Reading the interface of a minibinder against a HicB-like antitoxin

The target, a bacterial HicB-like antitoxin domain-containing protein: MHYPIIIEWGDERTATGIQIPDIPGAVTAGDTFEEAYDAAIEIAQILLQQMETHGLDIPVPTSVSEHRGNPEFSGKGWGMLTI

The starting design, an 81-residue minibinder: ESIEELLEELEEARGIDPKEAYVLVYRVMKVLYKDGFPVLAELLERAFRYFRKKPKDGEKIIETLEELVQFALRIKEKEKQ

A model of the two together, with the target as the first chain:
């Protein structure tokens, strides 16, 4: 599964944030992108497993282009997360 | 306090400063444990550790809390069926 991610790049004073818009509650941060990305994978796997365990529908991944018009995400970085 | 009441408080908490949002993180985490959602509470505890590493927007914290509380509510409703 390939989910788009939203990246809020950090600097010396702020953490780098990652959000997976298709998975509710999937927001994390790290001091580096790699740390934030690894945490995002773990959180996504846990949340998706919880959905499956409780009989909830697994979110269908969207594309980056589907989110480009959303003003909430304006000015953010984009990437993809493979689970 | 119930998960339903927490969601109402979270919806009204938009735009608060990060220090007040961290208090809500602790409250939500305790309610999730109490109401039988220890996995979601542990995820929040991990996210809380990351939120504390560097200042973050209080609105993002509140949004995350709402999404996890809404997720817990979806599970609770599914289990009643």
């Amino acid at each position: 599964m390939h989910y788009p991610i939203i990246i809020e790049w950090g600097d010396e004073r702020t953490a780098t944030g990652i959000q997976i818009p298709d998975i509710p509650g999937a927001v994390t941060a790290g001091d580096t992108f790699e740390e934030a990305y690894d945490a995002a994978i773990e959180i996504a796997q846990i949340l998706l497993q919880q959905m499956e365990t409780h009989g909830l529908d697994i979110p269908v991944p969207t594309s980056v282009s589907e989110h480009r018009g959303n003003p909430e995400f304006s000015g953010k970085g984009w990437g993809m997360l493979t689970i | 306090e119930s998960i339903e009441e927490l969601l109402e408080e979270l919806e009204e908490a938009r735009g608060i400063d990060p220090k007040e949002a961290y208090v809500l993180v602790y409250r939500v985490m305790k309610v999730l444990y109490k109401d039988g959602f220890p996995v979601l509470a542990e995820l929040l505890e991990r996210a809380f550790r990351y939120f504390r590493k560097k200042p973050k927007d209080g609105e993002k914290i509140i949004e995350t809390l709402e999404e996890l509380v809404q997720f817990a509510l979806r599970i609770k409703e599914k289990e009643k069926q």

The site combined a hydrophobic helical face (target Ile43, Ile46, Leu47 and Met51), a neighboring loop and strand (Pro24 to Ala29), and an acidic rim including Glu8, Asp31 and Glu42. The binder met it mainly with its third and fourth helices. Binder Leu43 and Phe71 lay against the hydrophobic face, while binder Arg46 and Lys53 formed salt bridges with target Glu42 and Asp31. All structures and binding effects here were predicted from computer models, and none was measured.

The first mutant, Ala47→Glu + Phe71→His, was expected to be a far weaker binder than the start. Binder Ala47 had only grazed target Val27, whereas Phe71 had nestled among target Leu47, Gln50, Met51 and Leu56. The mutant could not be placed reliably, so its contacts were unknown. Burying a charge and making a hydrophobic contact more polar could both be costly, but their effects could not be separated.

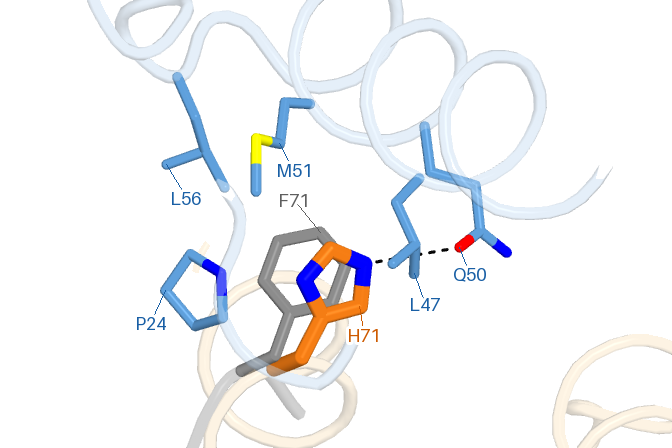
Binder Phe71→His near target Leu47, Gln50, Met51 and Leu56, with the old side chain gray, the new one orange and target residues blue. The close-ups each come from a single predicted structure, whose polar contacts are dashed; the text follows the consensus of the predictions, so the two can differ.

Phe51→Leu + Lys60→Glu was computed to be about neutral, and the start remained the running best. In the third helix, Leu51 sat more snugly against target Val27 than the phenylalanine had. In the fourth, Glu60 gave up the lysine's hydrogen bond to target Gln19 and brought a negative charge near target Glu8. Binder Glu79 also lost its hydrogen bond to target His54. Gains and losses may have canceled.

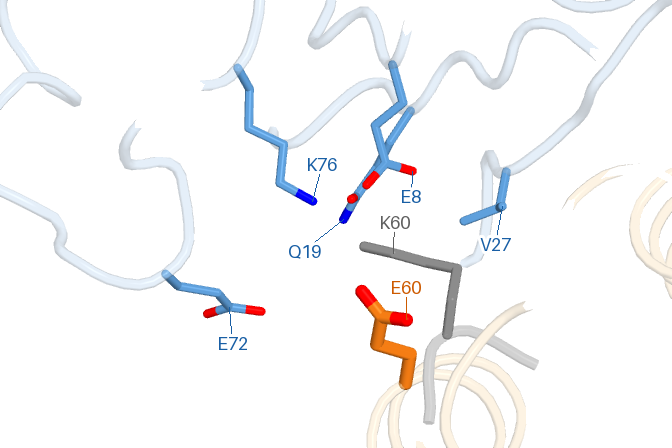
Binder Lys60→Glu with target Glu8, Gln19 and Glu72.

With Lys78→Tyr, the modelled interface deteriorated. Near the end of the fourth helix, the lysine had lain along target Gly55 and Leu56, but the tyrosine only brushed His54 and Leu56. A flexible chain probably suited this target loop better than a rigid ring. The change was dropped.

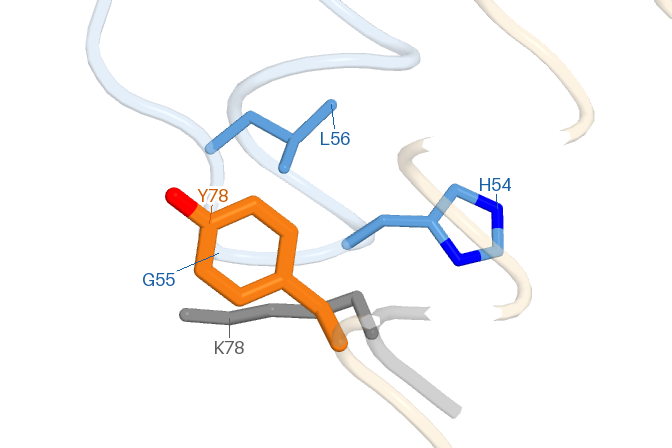
Binder Lys78→Tyr with target His54, Gly55 and Leu56.

Val39→Asn + Ile75→Ser was expected to hurt and was set aside. Both new residues kept their partners, target Gln50 for Asn39 and His54 for Ser75, although binder Arg74 lost touch with target Leu56. Each change replaced a branched hydrocarbon with a polar group that gained no hydrogen bond to the target, so poorer hydrophobic burial was a plausible cause.

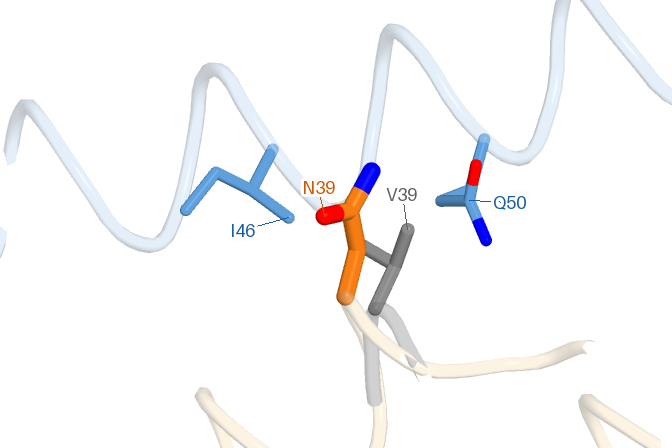
Binder Val39→Asn with target Ile46 and Gln50.

The mutant Phe71→Glu + Lys78→Arg was computed to be unfavorable, leaving the running best unchanged. Glu71 reached only target Met51 and put a carboxylate beside a hydrophobic patch, where shedding its water would be expensive. Arg78 kept the lysine's contacts and added a hydrogen bond to the backbone of target Gly55. The glutamate seemed the likelier culprit, though it was not tested alone.

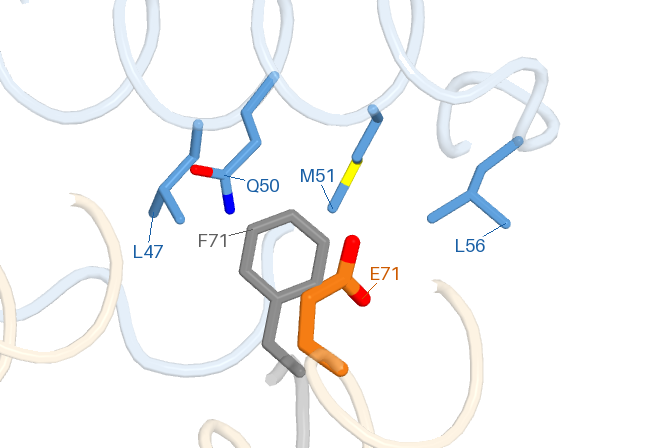
Binder Phe71→Glu with target Leu47, Gln50, Met51 and Leu56.

Ala47→Gln was expected to make a stronger binder, and it became the running best. Where the alanine had scarcely reached target Val27, the glutamine hydrogen-bonded to the backbone of Gly25 and Val27 and rested against target Ile43. Binder Thr64 also met target Gly25, and Lys78 bonded to the Gly55 backbone. A neutral amide can both donate and accept hydrogen bonds, which probably suited this stretch of backbone. The earlier glutamate was similar in size, but charged and unable to donate.

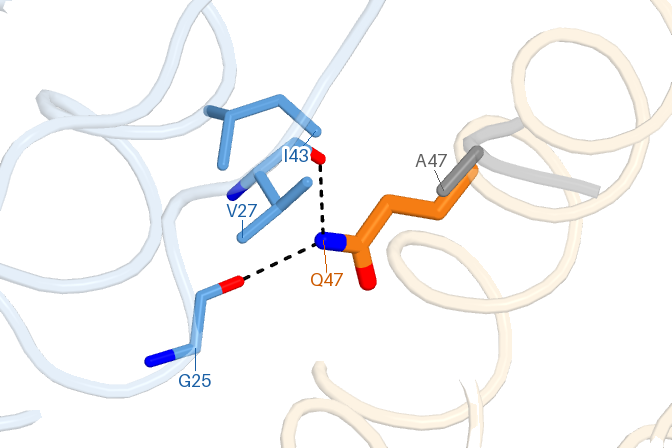
Binder Ala47→Gln with target Gly25, Val27 and Ile43.

Asp17→Ser + Arg46→Lys left the modelled interface about as good as before and was not kept. Binder position 17, in a loop, made no lasting contact with either side chain. Lys46 preserved the arginine's salt bridge with target Glu42, so either positive group could apparently serve. Elsewhere, binder Lys56 paired with target Glu8, while Lys78 lost its backbone hydrogen bond.

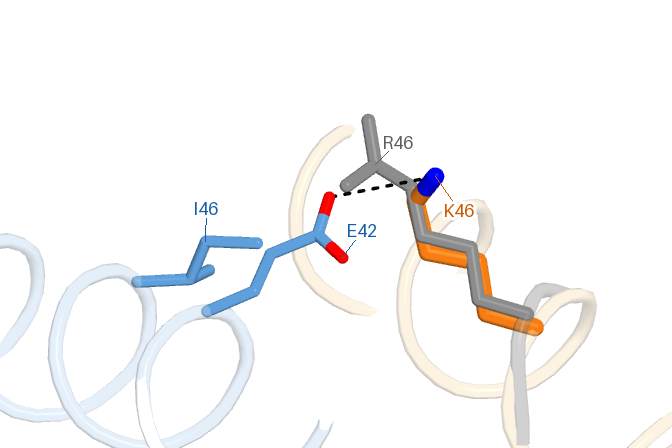
Binder Arg46→Lys with target Glu42 and Ile46.

Lys54→Met was expected neither to help nor to hurt, and the running best stood. In the loop between the binder's third and fourth helices, the lysine had touched target Glu8 and Gly17 and hydrogen-bonded to the Ala15 backbone. Methionine leaned on target Ala29 instead, and binder Thr64 picked up target Val27. This looked like an even trade of polar contact for nonpolar contact.

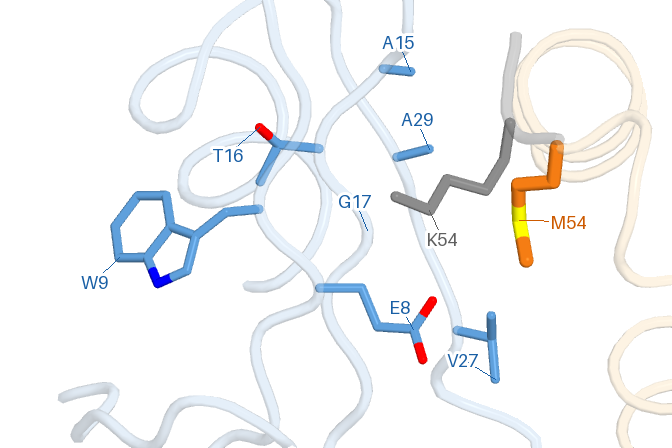
Binder Lys54→Met with target Glu8, Ala15, Gly17 and Ala29.

Val39→Glu + Tyr50→Arg was expected to be a weaker binder and was discarded. Glu39 made only glancing contact with target Ile46 and Gln50. Arg50 left the tyrosine's seat on target Thr28, Ala29 and Ala39 for a salt bridge with Glu42. The whole binder shifted: its Leu43 lost target Leu47, and its Gln47 exchanged the Gly25 and Val27 hydrogen bonds for ones to Thr28 and the Ala39 backbone. The new bridge apparently did not repay the disruption.

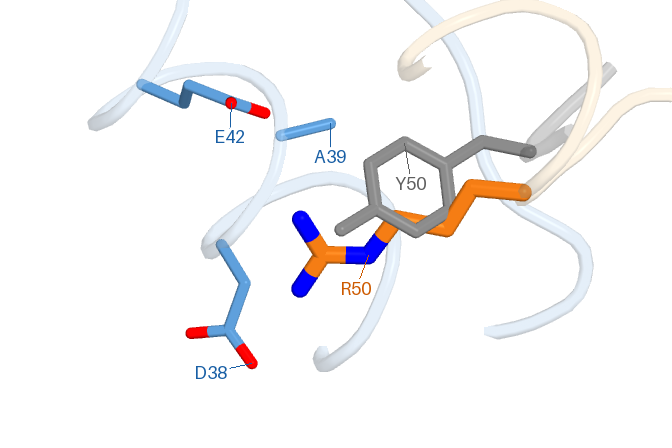
Binder Tyr50→Arg with target Asp38, Ala39 and Glu42, the old binder laid onto the new pose.

For Tyr50→Arg + Ile61→Ala, the modelled interface deteriorated, and neither change was retained. Arg50 again bridged to target Glu42, keeping Ala39 but leaving Thr28 and Ala29. Binder Gln47 traded its Gly25 bond for one to Thr28, Lys53 lost its bridge to target Asp31, and Lys54 lost its bond to Ala15. Position 61 had no stable target contact before or after. Arginine at 50 was therefore the common suspect in these two mutants, although Ala61 might have loosened the binder's own fold.

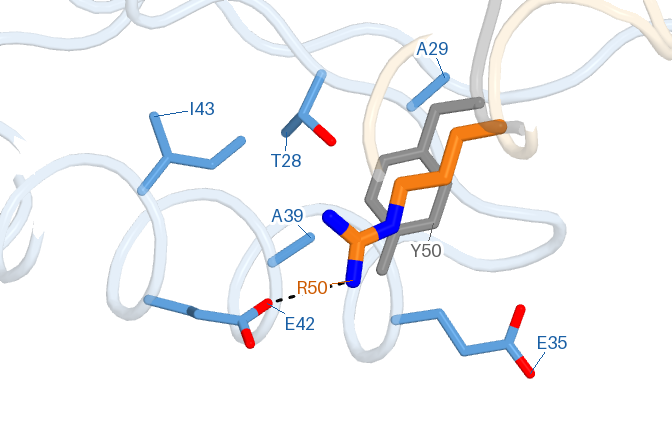
Binder Tyr50→Arg with target Thr28, Ala29, Ala39 and Glu42.

Leu40→Met + Phe71→Gly was computed to be unfavorable and went no further. Met40 made firmer contact with target Gln50 than the leucine had, but Gly71 had no side chain to offer the patch around target Met51. Binder Val39 and Arg74 also lost their partners, while Phe51, Lys56 and Ile75 gained contacts. Glycine probably left a cavity, and it also tends to destabilize helices.

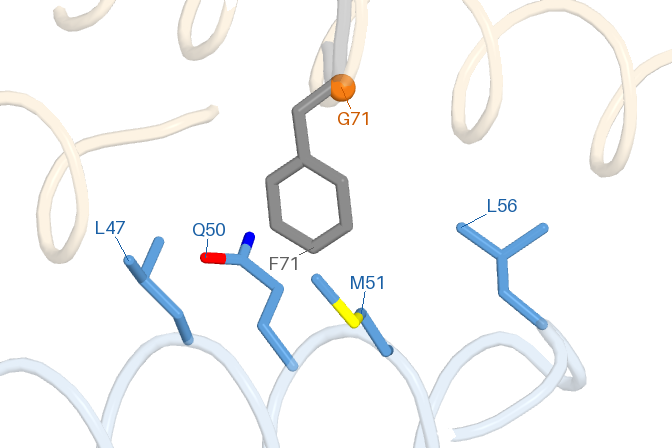
Binder Phe71→Gly with target Leu47, Gln50, Met51 and Leu56.

Leu68→Gln + Lys78→Tyr was expected to hurt badly, so the running best was unchanged. Gln68 replaced the leucine's nonpolar contact with target Gly25 by a hydrogen bond to its backbone, and binder Thr64 lost that glycine. Tyr78 now lay against target His54, Gly55 and Leu56, without the lysine's hydrogen bond. Tyrosine had already been unfavorable alone, and losing a hydrophobic residue at 68 may have added to the damage, but the contacts did not explain so large a drop.

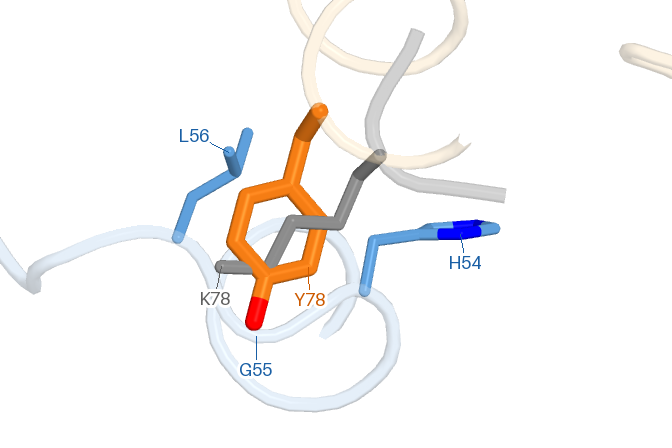
Binder Lys78→Tyr with target His54, Gly55 and Leu56.

Arg46→Ile + Pro55→Tyr was computed to make little difference and was not adopted. Ile46 gave up the salt bridge and hardly reached target Glu42. In the binder loop, where proline had made no persistent contact, Tyr55 hydrogen-bonded to target Glu8 and touched Val27. Either the new contacts offset the lost bridge, or neither mattered much.

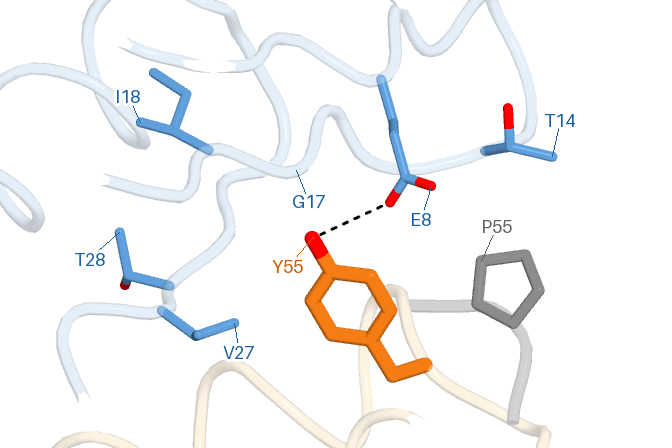
Binder Pro55→Tyr with target Glu8 and Val27.

With Glu67→Gln, the modelled interface held steady, and glutamate stayed. The glutamine in the fourth helix kept both the contact with target Pro24 and the hydrogen bond to the Gly25 backbone, while nestling closer to that glycine. Binder Lys78 lost its backbone bond. The negative charge at 67 appeared dispensable.

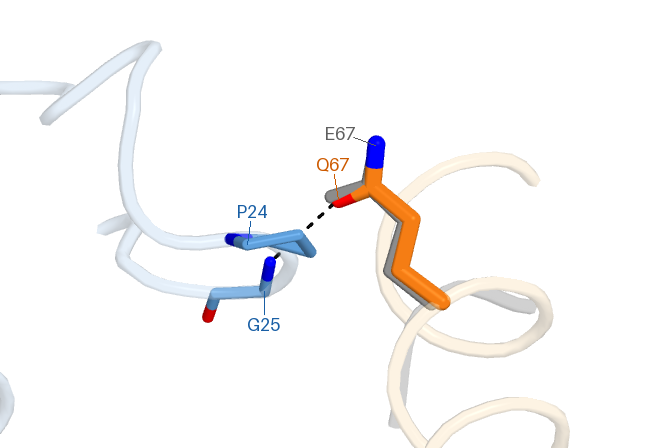
Binder Glu67→Gln with target Pro24 and Gly25.

Leu68→Pro + Phe71→Met was expected to bind more weakly and was rejected. Met71 still touched target Leu47 and Met51, but Pro68 lost target Gly25, as did binder Thr64, and Glu67 lost its hydrogen bond there. Proline lacks the backbone NH that a helix needs, so it may have distorted this turn of the fourth helix. That left methionine's own effect unknown.

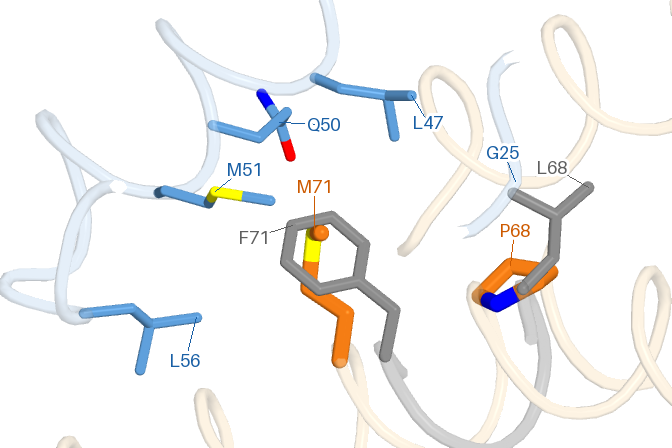
Binder Leu68→Pro + Phe71→Met with target Gly25, Leu47, Gln50, Met51 and Leu56.

Glu67→Asp was computed to be essentially neutral and was not carried forward. Although shorter, aspartate still touched target Pro24 and bonded to the Gly25 backbone. Binder Gln47 slipped off target Ile43 at no evident cost. Position 67 seemed to tolerate differences in length as well as charge.

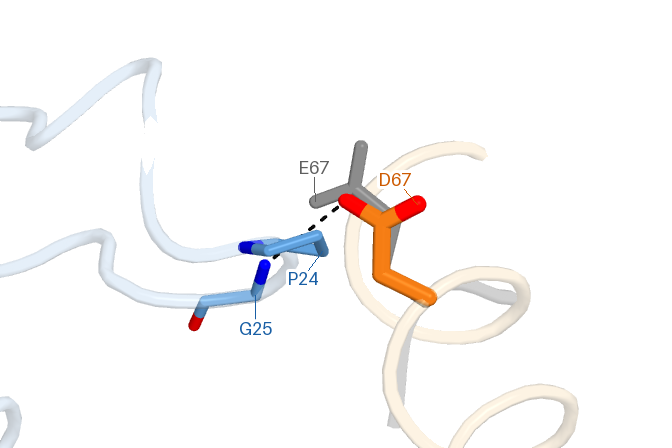
Binder Glu67→Asp with target Pro24 and Gly25.

With Tyr50→Met + Phe71→Leu, the modelled interface improved, and both changes joined Gln47 in the running best. Met50 kept the tyrosine's place on target Thr28, Ala29 and Ala39, while Leu71 retained only Met51. Binder Phe51 settled against target Val27 and Lys56 bridged to Glu8, though Lys78 lost its backbone bond. Smaller hydrophobic side chains may have let the surfaces fit more comfortably, but the contacts gave no clear explanation, and neither change could be credited alone. An aromatic ring was evidently not essential at either position.

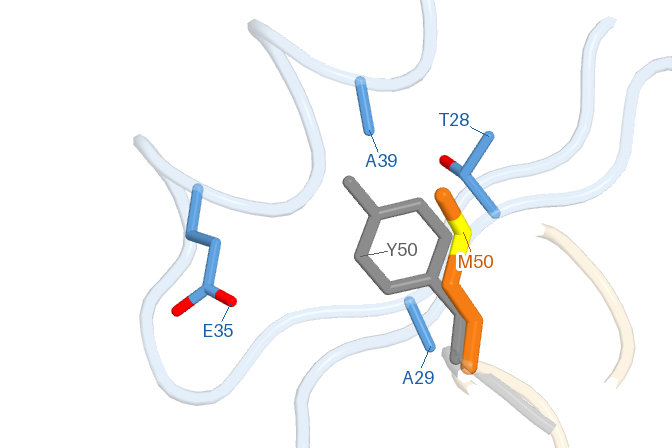
Binder Tyr50→Met with target Thr28, Ala29 and Ala39.

On this new background, Glu67→Gln was expected to leave binding about the same and was not kept. The contact with target Pro24 and the hydrogen bond to Gly25 both survived, while binder Lys56 lost its bridge to target Glu8. That bridge had appeared in mutants with very different outcomes, so it was probably not decisive.

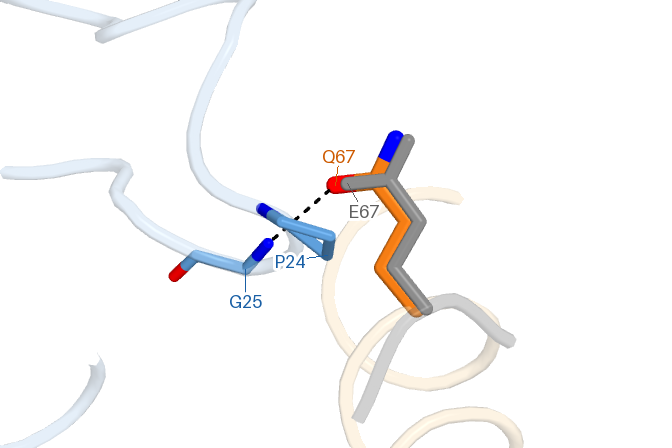
Binder Glu67→Gln with target Pro24 and Gly25.

The best design overall carried Ala47→Gln + Tyr50→Met + Phe71→Leu. It was expected to be a much stronger binder than the start, and its interface was modelled with confidence.

Its sequence: ESIEELLEELEEARGIDPKEAYVLVYRVMKVLYKDGFPVLAELLERQFRMFRKKPKDGEKIIETLEELVQLALRIKEKEKQ

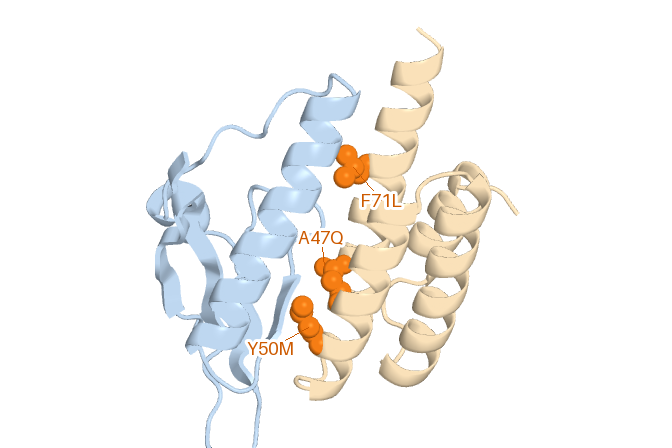
The whole final complex, with the target pale blue, the binder pale orange and the side chains that differ from the start as orange spheres.

Taken together, the predictions favored a binder that covered the target's hydrophobic surfaces and satisfied the backbone beside them. The clearest preference was for a neutral amide at binder position 47, bonding to target Gly25 and Val27. Around it, they favored hydrophobic side chains of moderate size: methionine at 50 on target Thr28, Ala29 and Ala39, together with leucine at 71 on Met51. Binder Leu43, never varied, covered target Ile43, Ile46 and Leu47. Val39, Leu68 and Ile75 appeared worth keeping, though they were only changed in pairs, and lysine was preferred to tyrosine at 78.

The rim was more forgiving. Positive binder residues complemented target Glu8, Asp31, Glu35 and Glu42, yet positions 46, 54 and 60 were altered with little net effect, and position 67 accepted glutamate, glutamine or aspartate as long-range partners of none but the adjacent Pro24 and Gly25. The predictions disfavored mutants with charged residues at 39, 47, 50 or 71, other polar replacements for the hydrophobic contacts, or glycine or proline in the fourth helix, even when those mutants gained a salt bridge or hydrogen bond.